Interviewer: The target is 8-oxo-dGTP diphosphatase from Albimonas: MTRHPGPLGPAQGDPDEAFALAAPWERPGEEAAAAVYAVDEAGRILMQLRDDLPGLAGAGRWSPFGGGVEPGETLREAAVREFLEETGLHLAPRGLVPWARAISGRASRMRLYTYLARLPAPAEAIRLGEGAGFALWTPRQMRAIPLTQALAEASLALAGRIEAGTLPPLD

The starting binder is this nanobody, with each chain numbered sequentially: EVQLQASGGGLVQAGGSLRLSCAASRSISDFIYMGWYRQAPGKQRELVASILRSGRTHYPDSVKGRFAISRDNAENTVYLQMNSLKPEDTAVYYCNTLIKGEGEFWGQGTQVTVSS

Modelled complex:
């Protein structure tokens, strides 16, 4: 019986305070979603173009890859699962860095948590599970594309940190 | 907690096949994912296959079409079928999993050696 060196210990959820406030944290709902801004070595940010379902809201807006937290999952576990499901790329849970939190503008007031990560493979390796598409955007381009409103401030703040060269190490 | 036991490695000639097994000490039906990684001497560990609870699989281009991951929930085991093996597939292969609220776990390695 041999143990792999360096496993994570027992799973622990990241506390809300680990995520910078992107907007006032008032009356958060009970449901949560976790998402990942994957950043490549050139400082481009992987974003997903939202699918247009029957109904109109959100069409044509860019967001990080992510989705709802399932019962029993930590935020970090949900982020890894959703990223893998949507892109086919695996993120090490230890490599996620808490970034920002916000509240959805919808009636549910869903709590939205975002992580930073190093994009683990070139964009050509992405196998989109569903969705209208994806792109790698430079920080400058992030200011010109339509961002989902709940995460617009978090996305623009990230672009600013990349331009300033003050992003935490992403390994 | 879970123990993962990887087995099935060995010596094989180029062009041959092997099937690796990763047996878990408990039910795998609710594991977020199970995956196989490999590490050759002096190289970084790399993912070679993963399978989500939903059944969706992923492979890097270096092994796509040659490797197939599958699972058997009744036997609490995940398999890696490796076909058309090449000398560059020589490595220690590790399985791992991510379990809700418990984090990531790794099995011991099993050596695969592909002779030219």
């Amino acid at each position: 019986m041999t143990r792999h060196p360096g496993p994570l210990g027992p799973a622990q959820g990241d506390p809300d305070e680990a995520f910078a406030l992107a907007a006032p944290w008032e009356r958060p709902g009970e449901e949560a979603a976790a998402a990942v801004y994957a950043v490549d070595e050139a400082g481009r940010i992987l974003m997903q173009l939202r699918d247009d379902l029957p109904g109109l809201a959100g069409a044509g807006r860019w967001s990080p890859f992510g989705g709802g937290v399932e019962p029993g999952e930590t935020l970090r576990e949900a982020a890894v699962r959703e990223f893998l499901e949507e892109t086919g790329l695996h993120l090490a849970p230890r490599g996620l860095v808490p970034w920002a939190r916000a509240i959805s503008g919808r009636a549910s007031r869903m709590r939205l948590y975002t992580y930073l990560a190093r994009l683990p493979a070139p964009a050509e390796a992405i196998r989109l599970g569903e969705g209208a598409g994806f792109a790698l955007w430079t920080p400058r381009q992030m200011r010109a594309i339509p961002l989902t409103q709940a995460l617009a401030e978090a996305s623009l703040a990230l672009a600013g940190r990349i331009e300033a060269g003050t992003l935490p190490p992403l390994d | 907690e879970v123990q993962l036991q990887a087995s099935g490695g060995g010596l094989v000639q180029a062009g041959g096949s092997l099937r690796l097994s990763c047996a878990a000490s408990r039910s795998i039906s609710d594991f977020i994912y199970m995956g196989w990684y490999r590490q050759a001497p002096g190289k970084q560990r790399e993912l070679v296959a993963s399978i989500l609870r939903s059944g969706r699989t992923h492979y890097p281009d270096s092994v796509k079409g040659r490797f197939a991951i599958s699972r058997d929930n009744a036997e609490n085991t995940v398999y890696l079928q490796m076909n058309s093996l090449k000398p560059e597939d020589t490595a220690v292969y590790y399985c791992n999993t991510l379990i809700k609220g418990e984090g990531e776990f790794w099995g011991q390695g099993t050596q695969v050696t592909v002779s030219s």

Designer: All structures and binding effects discussed here are computed rather than measured.

Interviewer: The first step is G103S in the binder's CDR3, where the Gly103 backbone hydrogen-bonds to target Glu77. Is it a downgrade?

Designer: Yes, a large predicted downgrade. No reliable binding arrangement emerges. The loop may need glycine's small size or flexibility here, and the starting design remains our template.

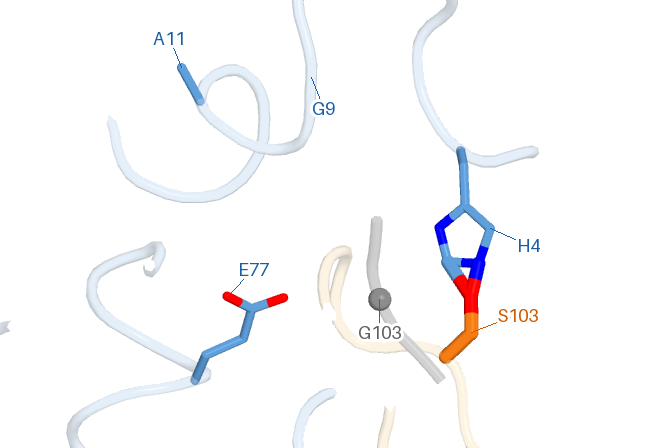
G103S, with the old residue gray, the new one orange, and target His4, Gly9, Ala11 and Glu77 blue. In every panel, a dashed line is a polar contact in that particular model; the text goes by what most predictions agree on, which may be fewer bonds.

Interviewer: In CDR2, Leu52 rests against target Leu84 and Glu85. Does L52M tighten or loosen the modelled complex?

Designer: It tightens it, and joins the template. Methionine keeps both partners while the binder shifts. Binder Leu47 and Ser50 now reach target His90, with Ser50 replacing Tyr33 as its hydrogen-bond partner. The longer, flexible side chain may allow better seating.

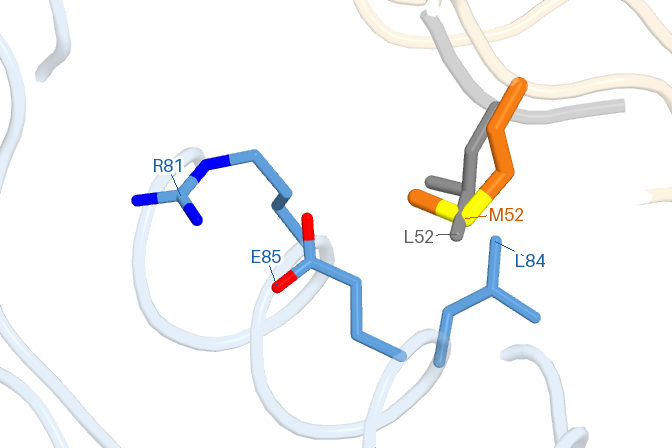
L52M beside target Arg81, Leu84 and Glu85.

Interviewer: Also in CDR2, His58 touches target Leu84 and Gly88. Where does H58P stand against the template?

Designer: Far behind in predicted binding. Proline touches the same residues, but binder Ser50 loses target His90 while binder Tyr33 regains its bond there. Lacking a backbone NH, proline probably disturbs the local strand.

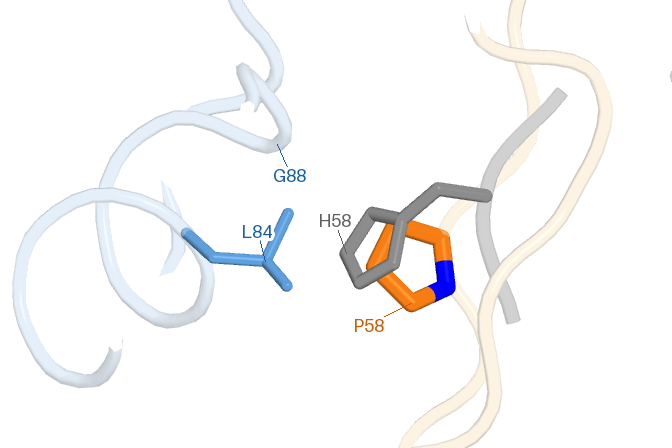
H58P beside target Leu84 and Gly88.

Interviewer: Tyr33 in CDR1 lies against target Leu84 and His90. Should Y33R be considered a downgrade?

Designer: Yes, a severe one, as predicted. No convincing complex forms. Flexible, charged arginine is probably a poor replacement for a ring covering this largely nonpolar patch.

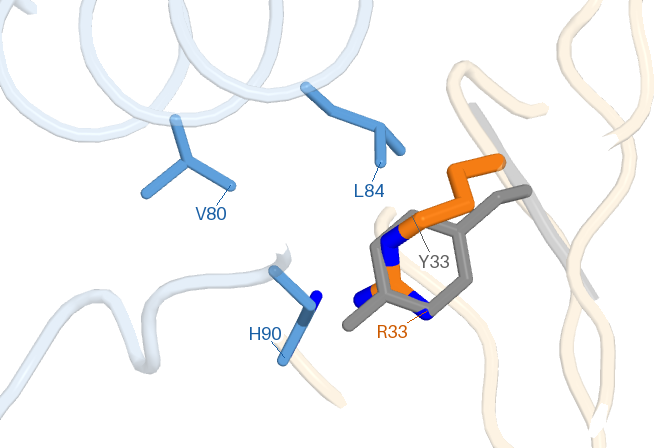
Y33R with target Val80, Leu84 and His90.

Interviewer: Leu98 in CDR3 contacts target Glu77 and Val80. Does L98V tighten or loosen the modelled complex?

Designer: It loosens it greatly, leaving no dependable placement. Valine is shorter and branches nearer the backbone, so it may fail to reach the target helix.

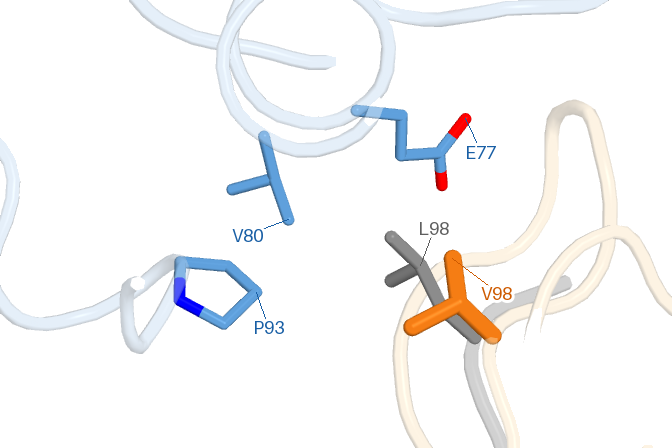
L98V overlaid on the earlier pose, with target Glu77, Val80 and Pro93.

Interviewer: Binder Ile99 only grazes target Glu77. Where does I99N stand?

Designer: Behind the template in the prediction. Asparagine grazes the same residue, so the contacts don't explain the loss.

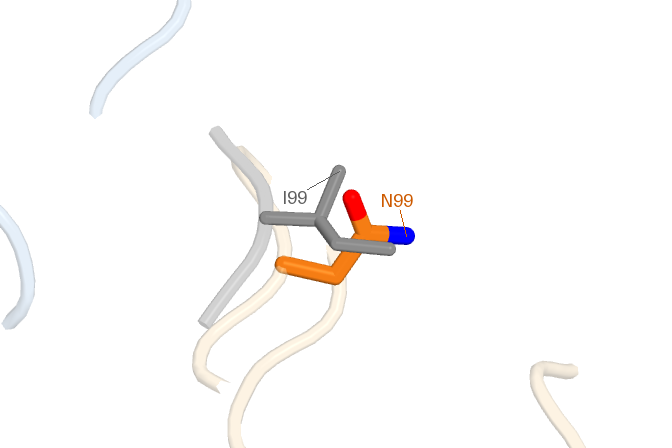
I99N, with no target residue close enough to draw.

Interviewer: Binder Gly101 uses its backbone to hydrogen-bond with target Gly72 and Glu77. Is G101Y a downgrade?

Designer: Yes, a large computed downgrade. Tyrosine reaches target Gly9 and Pro10 and keeps the Glu77 bond, but the Gly72 bond disappears, as does binder Glu102's backbone bond to Glu77. The ring's bulk probably distorts the loop.

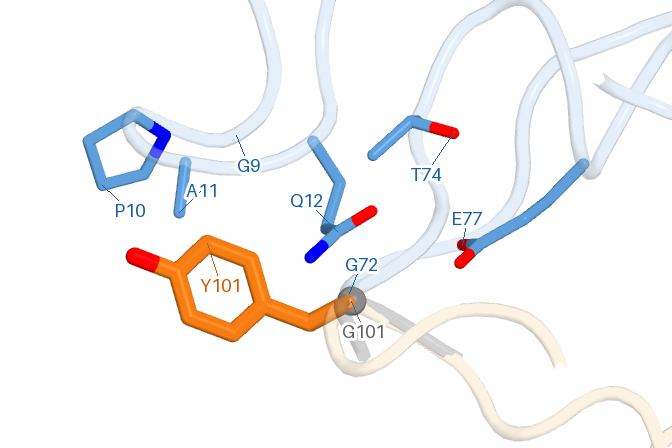
G101Y among target Gly9, Pro10, Gly72 and Glu77.

Interviewer: Binder Lys100 forms a salt bridge with target Glu70 and lies along Gly72 and Glu73. Does K100N tighten or loosen the modelled complex?

Designer: It loosens it sharply, and the binder's position becomes uncertain. Asparagine lacks the reach and positive charge that seem to suit this acidic loop.

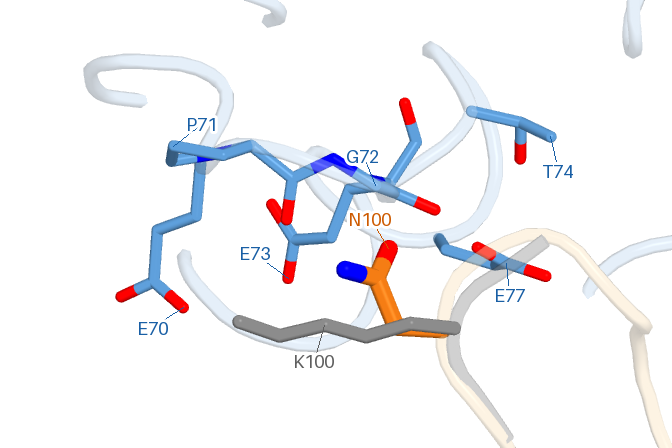
K100N overlaid on the earlier pose, with target Glu70, Pro71, Gly72 and Glu73.

Interviewer: Back at binder His58, against target Leu84 and Gly88, where does H58I stand?

Designer: Ahead in predicted binding, so it joins L52M in the template. Isoleucine keeps only Leu84. Meanwhile, target His90 gains binder Tyr37 and Glu104, giving up Tyr33, Leu47 and the Ser50 hydrogen bond. A nonpolar, strand-favoring residue plausibly suits Leu84, though the rearrangement may also contribute.

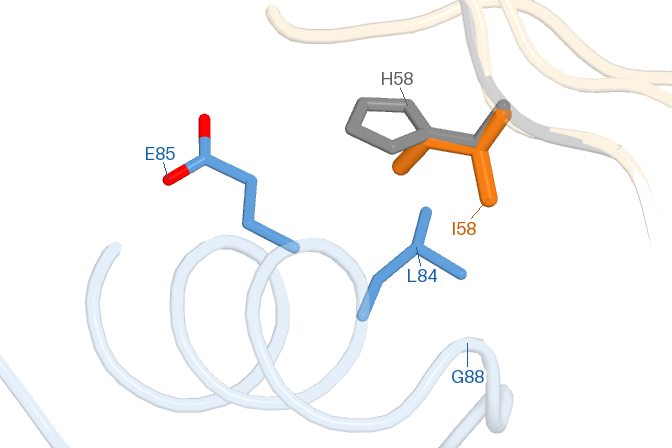
H58I with the old binder overlaid on the new pose, beside target Leu84, Glu85 and Gly88.

Interviewer: Ile32 in CDR1 sits against target Glu73, Glu77 and Arg81. Is I32K a downgrade?

Designer: Yes, a major predicted downgrade, with no trustworthy complex. Despite the nearby glutamates, this site may need compact nonpolar packing, and target Arg81 could repel lysine.

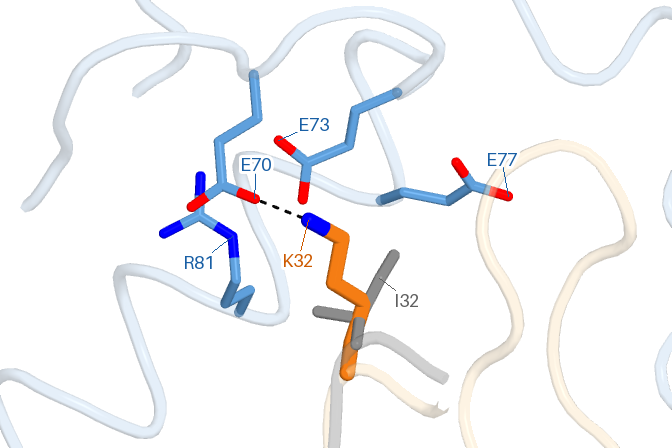
I32K among target Glu70, Glu73, Glu77 and Arg81.

Interviewer: Binder Ile58 now touches target Leu84. Does I58S tighten or loosen the modelled complex?

Designer: It loosens it. Serine trades that contact for a hydrogen bond to the target's Gly88 backbone. The binder shifts, bringing its Arg53 near target Arg81, and its Lys100 loses a bond to target Pro71. Lost packing and charge repulsion probably outweigh the new bond.

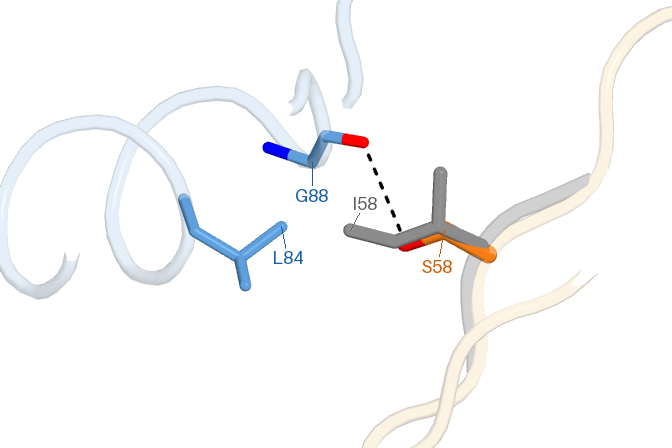
I58S with the old binder overlaid on the new pose, beside target Leu84 and Gly88.

Interviewer: Glu104 in CDR3 hydrogen-bonds to target His90 and leans on both it and Pro93. Where does E104A stand?

Designer: Far behind in the prediction, with no credible binding arrangement. Alanine cannot supply that side-chain bond and is probably too short to preserve the packing.

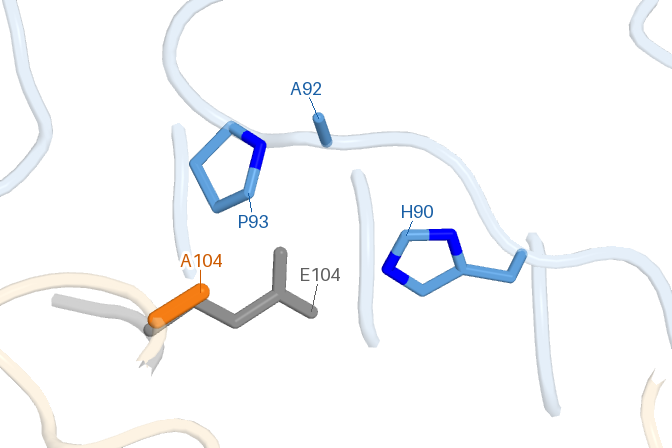
E104A overlaid on the earlier pose, with target His90, Ala92 and Pro93.

Interviewer: In the current template, binder Gly101 retains its backbone bond to target Glu77. Is G101L a downgrade?

Designer: Yes, a steep predicted downgrade. That bond survives and binder Ile58 gains target Glu85, but binder Lys100 loses its bond to the target's Pro71 backbone. These modest changes explain little, though a side chain here may strain the loop.

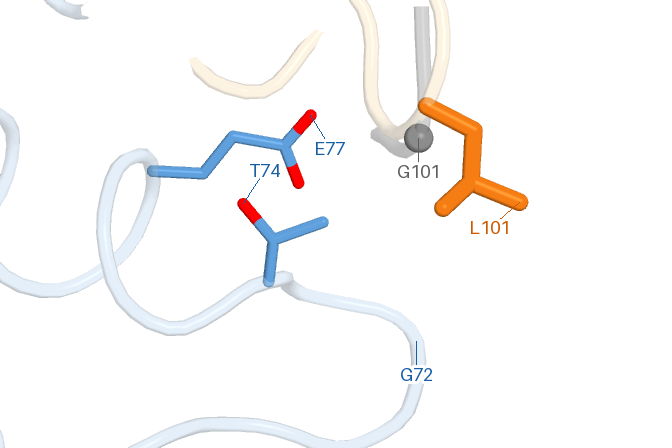
G101L near target Gly72, Thr74 and Glu77.

Interviewer: Binder Leu98 now contacts just target Glu77. Does L98M tighten or loosen the modelled complex?

Designer: Neither; predicted binding is about the same, and the template keeps leucine. Methionine adds target Val80 and Pro93, and binder Tyr33 also reaches Val80. Unlike valine it seems long enough, but ordering its flexible chain may offset the extra packing.

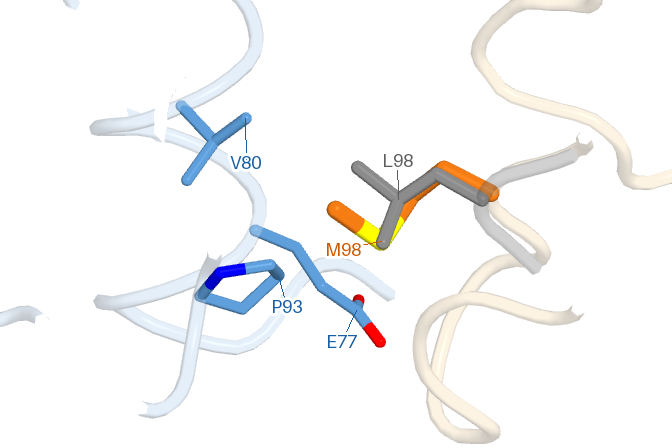
L98M beside target Glu77, Val80 and Pro93.

Interviewer: Binder Met52 currently touches only target Glu85. Where does M52F stand?

Designer: Ahead in predicted binding, and the substitution enters the template. Phenylalanine spans target Arg81, Leu84 and Glu85, and binder Leu47 gains Leu84, although binder Arg56 loses its bond to the Glu85 backbone. The broad ring probably covers this helix face better than leucine or methionine.

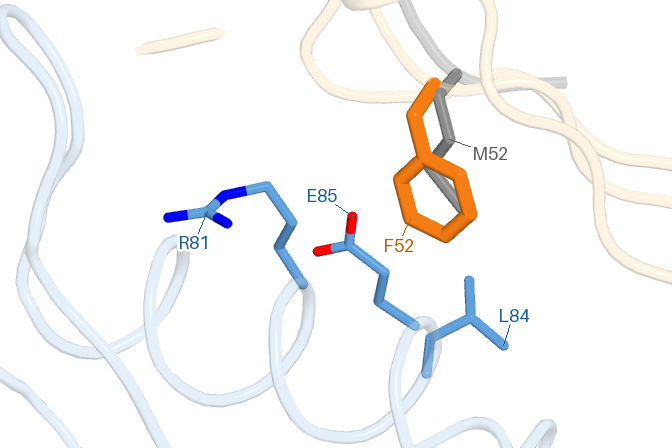
M52F beside target Arg81, Leu84 and Glu85.

Interviewer: Binder Glu104 still bonds to target His90 and touches Pro93. Is E104T a downgrade?

Designer: Yes, a large computed downgrade, without a reliable complex. Threonine can hydrogen-bond, yet fares like alanine, suggesting that glutamate's length or charge matters.

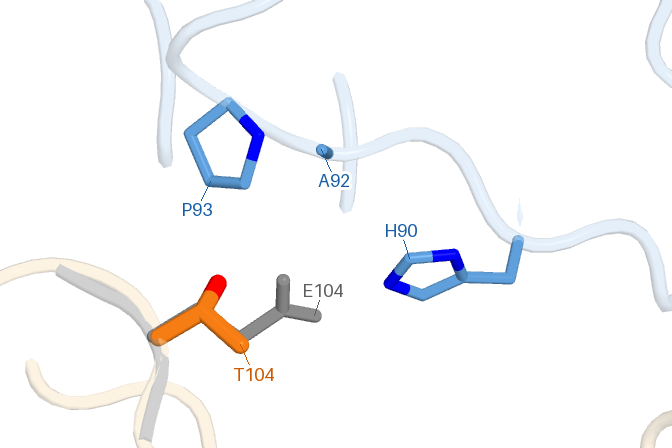
E104T overlaid on the earlier pose, with target His90, Ala92 and Pro93.

Interviewer: With binder Gly101 bonded through its backbone to target Glu77, does G101P tighten or loosen the modelled complex?

Designer: It loosens it. Proline merely brushes target Ala11, and binder positions 101 and 102 both lose their bonds to Glu77. Its rigid ring and missing NH probably disrupt a turn best served by glycine.

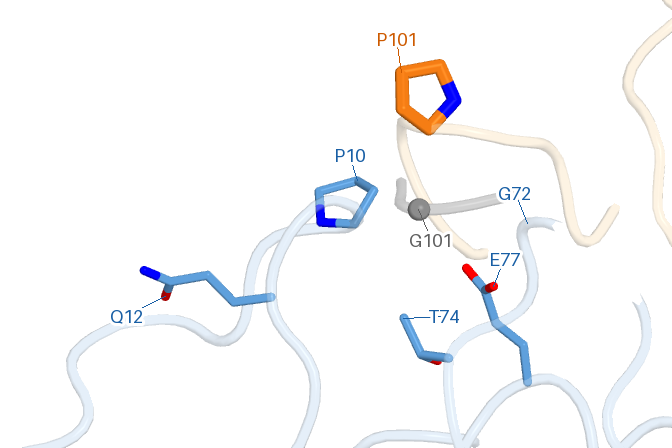
G101P near target Pro10, Gln12, Gly72, Thr74 and Glu77.

Interviewer: Which design comes out best overall?

Designer: The one carrying L52F+H58I, reached by way of Met52, is predicted to bind far better than the start and has a confidently modelled interface: EVQLQASGGGLVQAGGSLRLSCAASRSISDFIYMGWYRQAPGKQRELVASIFRSGRTIYPDSVKGRFAISRDNAENTVYLQMNSLKPEDTAVYYCNTLIKGEGEFWGQGTQVTVSS

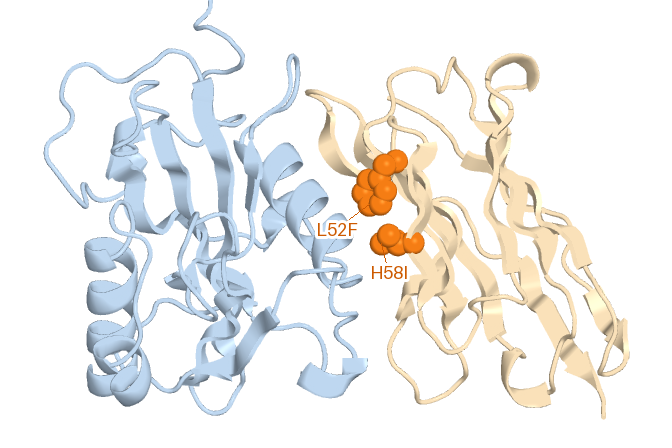
The final complex, with the target pale blue, the binder pale orange and the L52F+H58I side chains as orange spheres.

Interviewer: What does this target want from a binder?

Designer: The predictions favor nonpolar cover over the target helix around Arg81, Leu84 and Glu85, supplied by aromatic rings at binder positions 33 and 52 and isoleucines at 32 and 58. Position 98 accepts leucine or methionine.

They also favor a CDR3 whose backbone, from Gly101 through Gly103, hydrogen-bonds to target Glu77. Long charged side chains flank it, with binder Lys100 reaching the target's Pro71 backbone and binder Glu104 reaching target His90, which framework Tyr37 and Trp106 also touch. Binder Arg56 and Asp61 add salt bridges to target Glu85 and Arg127, respectively, though neither is varied here.

The predictions argue against replacing either of those glycines, shortening residues 98, 100 or 104, putting positive charge at 32 or 33, asparagine at 99, or proline or serine at 58.